Tuning a nanobody against an LPS-assembly lipoprotein

The starting design is a 123-residue nanobody, and the modelling cannot say with any confidence how it sits on its target, an LPS-assembly lipoprotein from Rhodospirillales. Every structure here, like every gain, loss or tie in binding, is a computational estimate rather than a measurement.

Target sequence: MPRTPSTPLASGLHRLAAAWVLGAALALGGCGFQPMYGSHSTSAEAENLLGSVAIGPIGKDRTAQILRNDLIDKISAGRSAQNPRFRLDVQLETIELGGLIQTDSSITRYTVTMRGKISLVDLGSGQMVMNELARATTAYNVPQSEYGAIAAQQDAYRRASGQLADEIRSRIASYLETRPRN

Starting nanobody: EVQLVESGGGLVQPGRSLTLSCAASGFSIENQVLGWYRQAPGKQRELVAAILEEATVYADSVKGRFTISRDNAKNSIYLQMNSLRPEDTALYYCAIWVVGRLLRRITDPPDYWGQGTQVTVSS

Predicted structure:
């Protein structure tokens, strides 16, 4: 008596079911991808301590205000530190260095460097626990339009501020993960 | 008092090399913007090269031939000039822009200048 082969109808249902399981697994596995994926993540304690960092005034000019807002957003996640445990102070310097000088002495490209001298004070002890220089560098091209030149510069400053704030956050997070516990 | 003293200029044939030096005293060059200008006869002074840390900028006319460098331990600024051309004939000045809270651009006037050293390129 010949054996009846399995019908392909069950095979088609297995393919649809496998697609659903695979699709669900990919959706679950894709959730939460961040720049820190594949490396050490910041601990829940360190994230809470980041929220306890009060950002001091940096300066009155537009660039200093942009940096302060970026730091608040990236370190405190926009949350107020009701009882801050740390105070971050930043002294900001901004330098434009021309990257290309044409034969008529005009400059068609600038490199923007933002340097932040950062101090982190433990408000419980009153001691300075970090004193470091952080930096970020971006560049912009100078278009022939005066309006375009202003827009390109402002974009470069916003990008440099964001990068500097990320660097500062990274250093504070690293300190909070490894700080001495006396 | 801050002083910048250039040296190493002279008369050279086209295609040769020179190294200019600028010794700074009374001021640390570390963490500052450092540069070289030149002024050819009958022309306006022009920026030749500048450096901040590892970032460098060059005039188009010298890019690939000139190299700016610094030695913080000797408090000195250098300009290596290769493949010299008659058009490079000029009085060469070193300069410093002091970095602070205010925006600094290399199009701003430098804070300190040297007295200059003459470079003449002719056959």
């Amino acid at each position: 008596m010949p054996r009846t082969p399995s019908t392909p109808l069950a095979s088609g249902l297995h393919r649809l079911a496998a697609a659903w399981v695979l699709g669900a697994a990919l959706a679950l596995g894709g959730c939460g991808f961040q720049p820190m994926y594949g490396s050490h993540s910041t601990s829940a304690e360190a994230e809470n301590l980041l929220g306890s960092v009060a950002i001091g005034p940096i300066g009155k000019d537009r660039t200093a205000q942009i940096l302060r807002n970026d730091l608040i957003d990236k370190i405190s996640a926009g949350r107020s530190a009701q009882n801050p445990r740390f105070r971050l102070d930043v002294q900001l310097e901004t330098i434009e260095l021309g990257g290309l000088i044409q034969t008529d002495s005009s400059i068609t490209r600038y490199t923007v460097t933002m340097r932040g001298k950062i101090s982190l004070v433990d408000l419980g002890s009153g001691q300075m626990v970090m004193n470091e220089l952080a930096r970020a560098t971006t560049a912009y091209n100078v278009p022939q339009s005066e309006y375009g030149a202003i827009a390109a510069q402002q974009d470069a400053y916003r990008r440099a501020s964001g990068q500097l704030a990320d660097e500062i956050r990274s250093r504070i997070a690293s300190y909070l993960e490894t700080r001495p516990r006396n | 008092e801050v002083q910048l003293v250039e040296s190493g200029g002279g008369l050279v044939q086209p295609g040769r090399s020179l190294t200019l030096s600028c010794a700074a005293s009374g001021f640390s060059i570390e963490n500052q913007v450092l540069g070289w200008y030149r002024q050819a006869p009958g022309k306006q002074r022009e920026l030749v090269a500048a450096i901040l840390e590892e970032a460098t900028v060059y005039a188009d006319s010298v890019k690939g031939r000139f190299t700016i460098s610094r030695d913080n331990a000797k408090n000195s600024i250098y300009l290596q000039m290769n493949s010299l051309r008659p058009e490079d004939t000029a009085l060469y000045y070193c300069a410093i822009w002091v970095v602070g809270r205010l925006l600094r651009r290399i199009t701003d006037p430098p804070d300190y200048w040297g007295q200059g050293t003459q470079v003449t390129v002719s056959s």

Residues are numbered sequentially along each chain, without an antibody numbering scheme. All substitutions are in the nanobody, whose binding loops are CDR1, CDR2 and CDR3. Each mutant is built on, and compared with, the best design so far, called the current lead.

Mutant 1. Y58L replaces an aromatic CDR2 residue that has no reliably placed partner on the target. Once Y58L is in the sequence, predicted affinity is about the same. The tyrosine ring seems dispensable at this stage, but with nothing gained, the starting design remains the current lead.

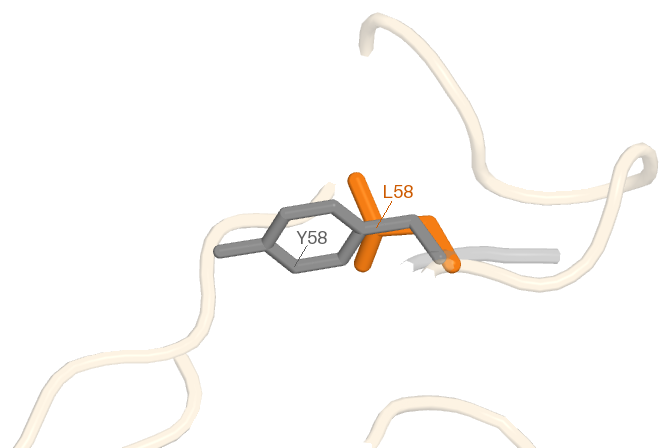
Y58L up close, with the old side chain gray and the new one orange; target residues, blue in other close-ups, are too distant to be drawn. Dashes in these pictures mark polar contacts in a single prediction; the text goes by what most predictions agree on, which may be fewer bonds.

Mutant 2. R104H trades a long, positive CDR3 side chain, its contacts unknown, for a mostly neutral ring. For binding to the target, the substitution is predicted to be harmful. Neither design has a dependable pose that could explain why, and Arg104 stays.

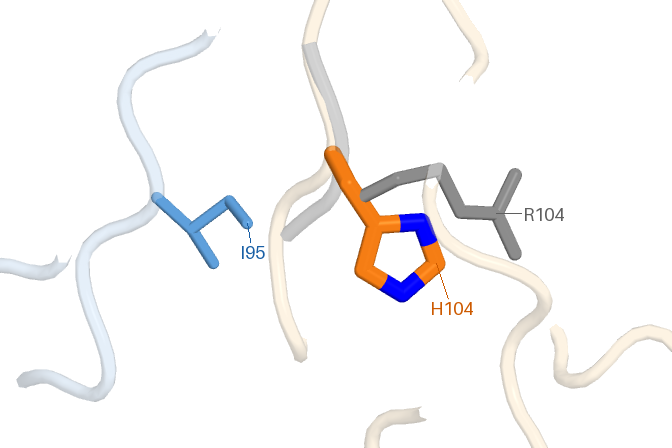
R104H near target Ile95, with the old binder laid onto the new pose.

Mutant 3. E53L puts a hydrophobic side chain in place of a CDR2 glutamate whose partners are undefined. The substitution compromises computed affinity and is dropped. The negative charge may be useful here, although the mutant's placement is too uncertain to confirm that.

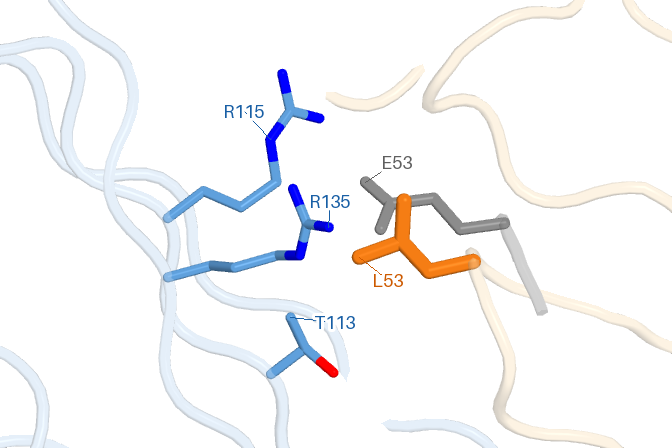
E53L with target Thr113, Arg115 and Arg135.

Mutant 4. R104I changes Arg104, still without assignable contacts, to a branched hydrophobic residue. This binder should bind about as avidly as the current lead, which keeps its place. The positive charge appears inessential, but the unsettled pose leaves open why isoleucine fares better than histidine.

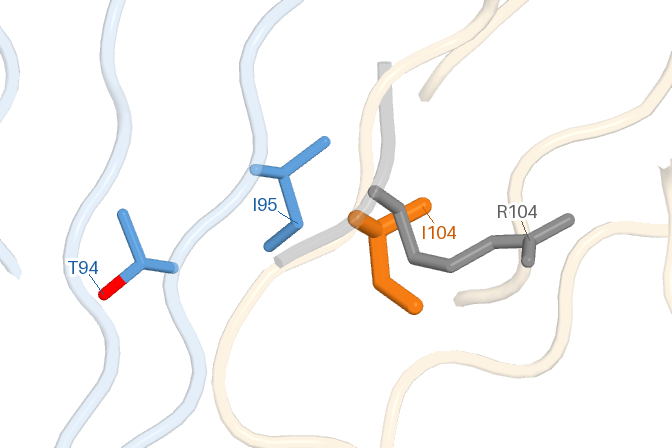
R104I beside target Thr94 and Ile95.

Mutant 5. R104S and R105G shrink neighboring CDR3 arginines, neither with a known partner. The pair is predicted to render the binder less potent at binding the target, so both arginines stay. Lost charge or a floppier loop could be responsible, but there is no firm pose, and neither substitution can be singled out.

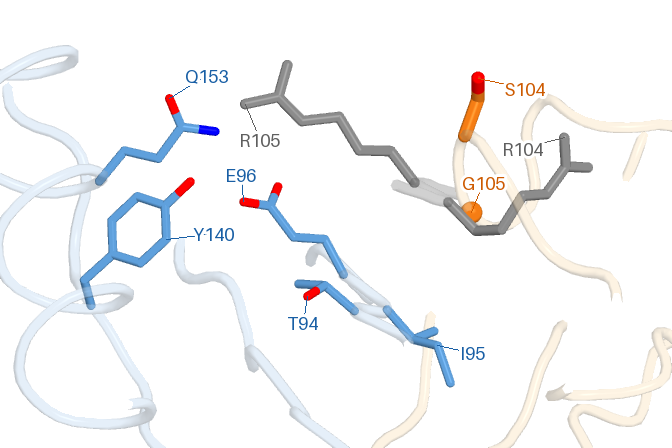
R104S and R105G with target Thr94, Ile95, Glu96, Tyr140 and Gln153.

Mutant 6. N31G removes a polar side chain from CDR1, while R104L makes CDR3 more hydrophobic. What the old residues touch is unclear. Following these substitutions, modelled binding is essentially unaltered, and the docking remains uncertain. The pair is set aside.

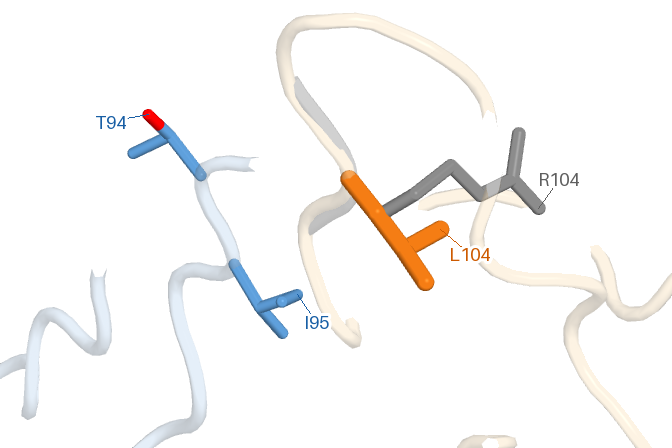
R104L next to target Thr94 and Ile95.

Mutant 7. L102G removes a bulky CDR3 side chain with no established contacts. With L102G in the sequence, affinity is expected to be higher. The nanobody now takes a confident pose, in which the backbone of Gly102 hydrogen-bonds to that of Thr94, in a target strand. Glycine may relieve crowding or let the loop bend to lie along the strand. This mutant becomes the current lead.

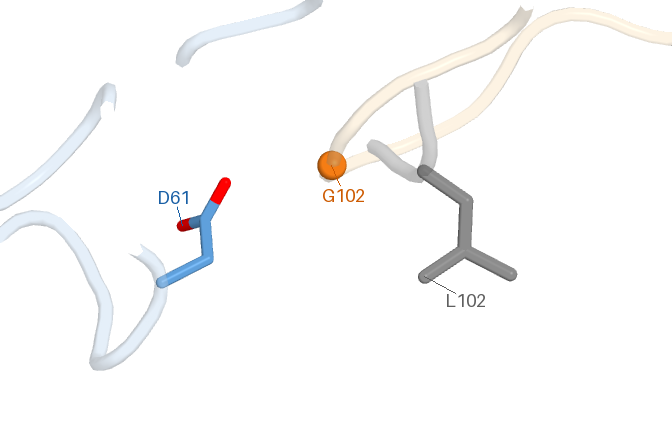
L102G with target Asp61.

Mutant 8. L103I reshapes the next CDR3 residue, a leucine resting against target Thr94. For predicted binding, the substitution is beneficial, and it is carried forward. Ile103 keeps that contact and also reaches the target's helical residues Thr63 and Tyr157. Elsewhere, target Ile101 leaves binder Asp60, settles against binder Leu47 and Val57, and forms a backbone hydrogen bond with binder Tyr58. Isoleucine branches closer to the backbone than leucine, which may better fit the space between strand and helices.

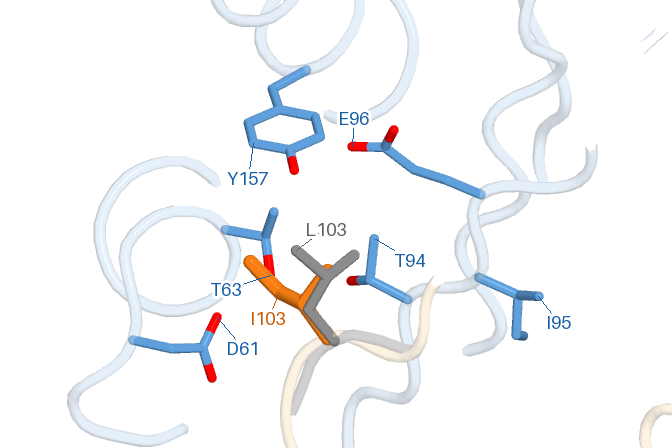
L103I among target residues including Thr63, Thr94 and Tyr157.

Mutant 9. N31G is paired with A55I in CDR2. Asn31 hydrogen-bonds through its backbone to target Arg115, while Ala55 only grazes target Leu97. The pair boosts computed affinity, and both substitutions join the current lead. Gly31 preserves the hydrogen bond, and Ile55 nestles against target Leu97, Thr111 and Thr137. Better coverage of that strand surface is a plausible reason, though A55I is not tested alone.

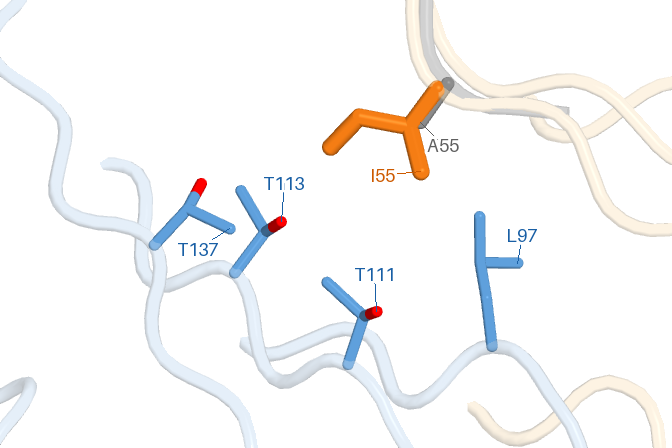
A55I with target Leu97, Thr111, Thr113 and Thr137.

Mutant 10. V99I adds a carbon to a CDR3 valine lying against target Glu93 and Ile95. The resulting binder is expected to bind about as avidly as the current lead. Ile99 meets the same residues, suggesting that the extra bulk finds nothing new to cover. Val99 stays.

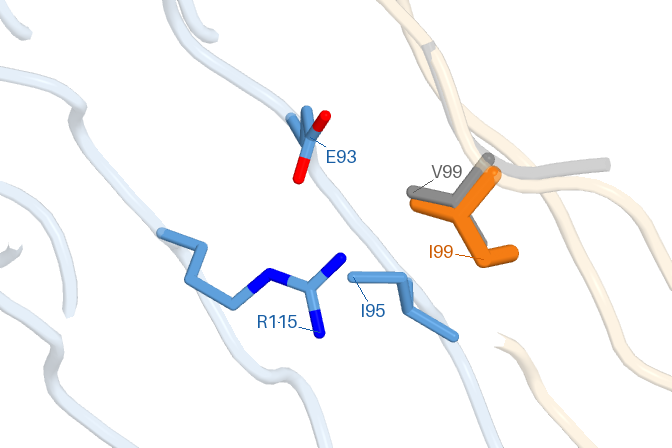
V99I with target Glu93, Ile95 and Arg115.

Mutant 11. L52E puts an acid in CDR2, where Leu52 contacts target Ile95 and Thr113. R101P puts proline in CDR3, where Arg101 leans on target Gln91. Together they render the binder more potent in predicted binding, and both are kept. Glu52 still touches target Ile95 and forms salt bridges with target Arg115 and Arg135, taking them over from binder Glu53. Pro101 merely brushes target Leu92 and Glu93. Position 52 may present the charge better, and proline may stiffen the loop, but their contributions cannot be separated.

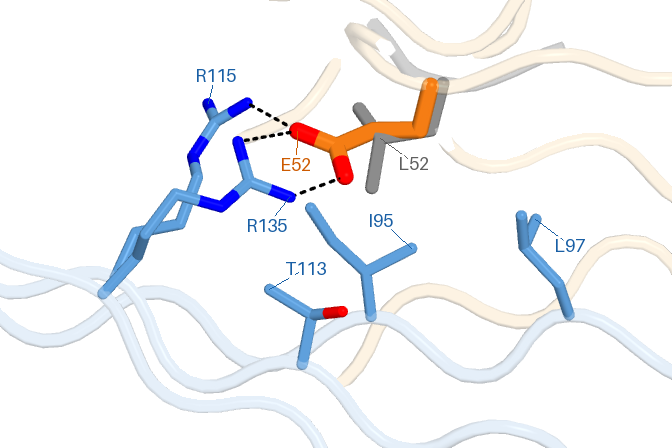
L52E among target residues including Ile95, Thr113, Arg115 and Arg135.

Mutant 12. V57A trims a CDR2 valine that sits against target Leu97, Gly98 and Leu100. After V57A, computed binding is much the same. Ala57 retains the first two partners, but target Leu100 loses contact with this position and with binder Leu47 and Ile106. Target Ile101 instead meets binder Leu47 and makes backbone hydrogen bonds with binder Tyr58 and Asp60. Gains and losses along this target loop may cancel out. The current lead keeps Val57.

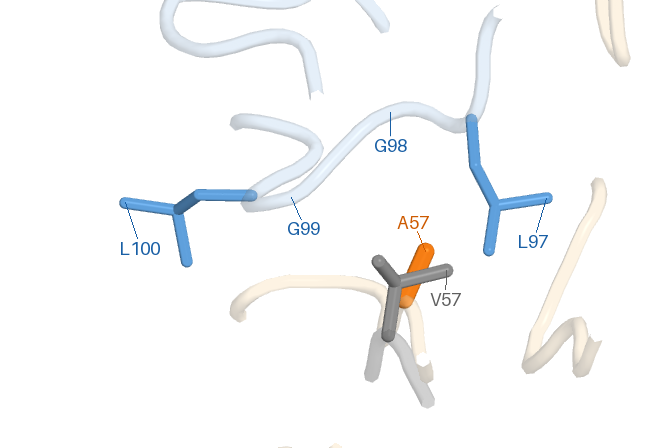
V57A with target Leu97, Gly98, Gly99 and Leu100.

Mutant 13. R104L now comes alone, at an arginine whose backbone pairs with the backbone of target Thr94 and Glu96. Once it is in place, predicted affinity is effectively unchanged, and Arg104 stays. Leu104 makes the same hydrogen bonds, which may be why it is tolerated. Binder Val33, Glu46 and Asp60 pick up contacts with target Ile95, Ile101 and Gln102, respectively, to no evident benefit.

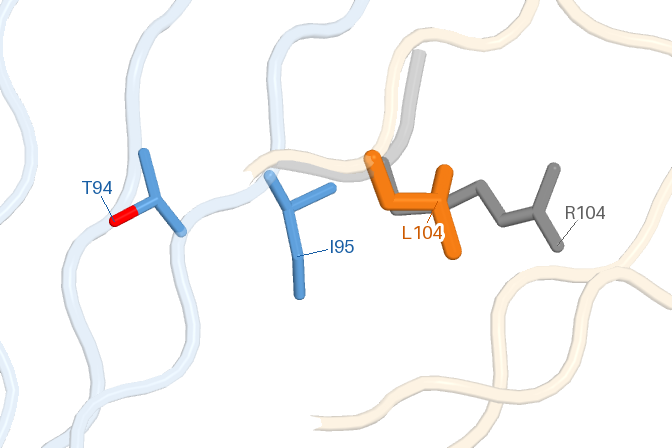
R104L alongside target Thr94 and Ile95.

Mutant 14. R104Y and T107Q both alter CDR3, where Arg104 bonds to the target strand and Thr107 has no lasting target contact. For modelled binding, the combination is harmful, and it is discarded. Tyr104 holds the backbone bonds to target Thr94 and Glu96, and Gln107 skims target Ile107 and Tyr110. Binder Val57 and Ile106 lose touch with target Leu100. That loss may matter because, unlike in mutant 12, no new bonds to the target loop offset it. Either substitution could be the cause.

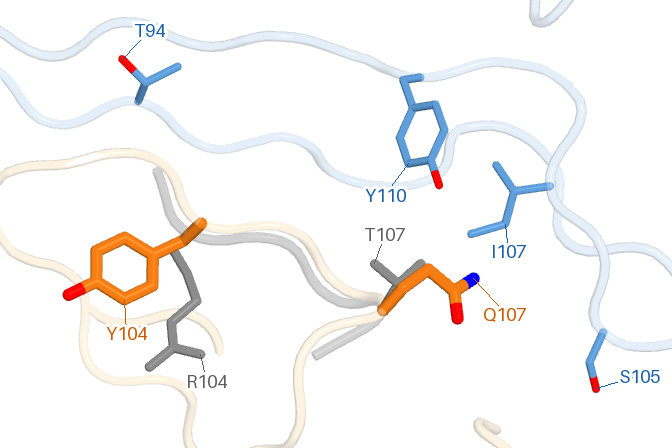
R104Y and T107Q with target Thr94, Ser105, Ile107 and Tyr110.

Mutant 15. G100A adds a methyl group to a CDR3 glycine in light contact with target Leu92 and Glu93. I103Q puts a polar side chain where Ile103 fits against target Thr63, Thr94 and Tyr157. The pair compromises predicted affinity and is not kept. Ala100 grazes only target Glu93. Gln103 hydrogen-bonds to target Glu96 and Tyr157 and still rests on the tyrosine, but gives up both threonines. Target Leu100 also loses binder Leu47 and Ile106. New contacts, including a backbone bond from binder Gly102 to target Leu92, apparently cannot replace the lost packing, though Ala100 could also be straining the loop.

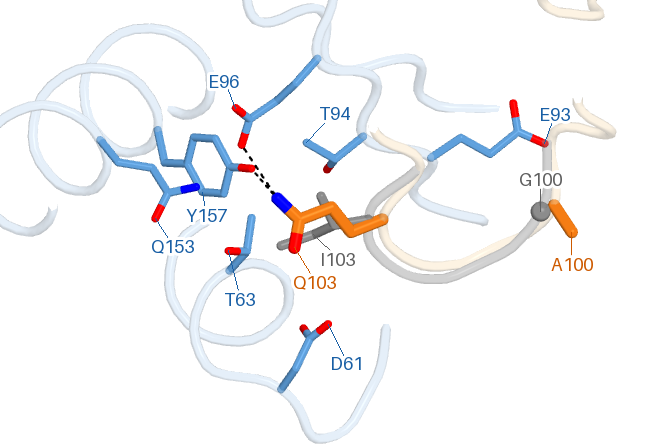
G100A and I103Q among target residues including Thr63, Glu93, Thr94, Glu96 and Tyr157.

The best design overall is mutant 11, which carries N31G, L52E, A55I, R101P, L102G and L103I. It has a confidently modelled interface and is predicted to bind far better than the start.

Final nanobody: EVQLVESGGGLVQPGRSLTLSCAASGFSIEGQVLGWYRQAPGKQRELVAAIEEEITVYADSVKGRFTISRDNAKNSIYLQMNSLRPEDTALYYCAIWVVGPGIRRITDPPDYWGQGTQVTVSS

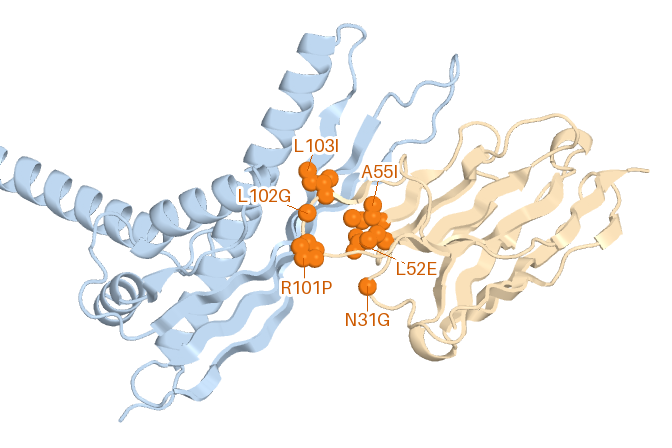
The whole final complex, with the target pale blue, the binder pale orange and side chains that differ from the start as orange spheres.

The predictions favor a binder whose CDR3 runs along the target strand around Thr94 and Glu96, bonding backbone to backbone through Gly102, Arg104 and Ile106. Glycine is preferred to leucine at binder position 102, and isoleucine suits 103, where it reaches target Thr63 and Tyr157. Valine is enough at 99, and binder Arg105 supplies a salt bridge to target Glu96. Position 104 accepts leucine or isoleucine without gain.

In CDR2, the predictions favor glutamates at 52 and 53 near target Arg115 and Arg135, and a branched hydrophobic residue at 55 over target Leu97. Glu52 is supported only in company with Pro101, and Ile55 with Gly31. Binder Leu47, Val57 and Ile106 give target Leu100 a hydrophobic seat, though alanine is tolerated at 57. The changes to avoid, on these predictions, are E53L, R104H and the pairs R104S with R105G, R104Y with T107Q, and G100A with I103Q.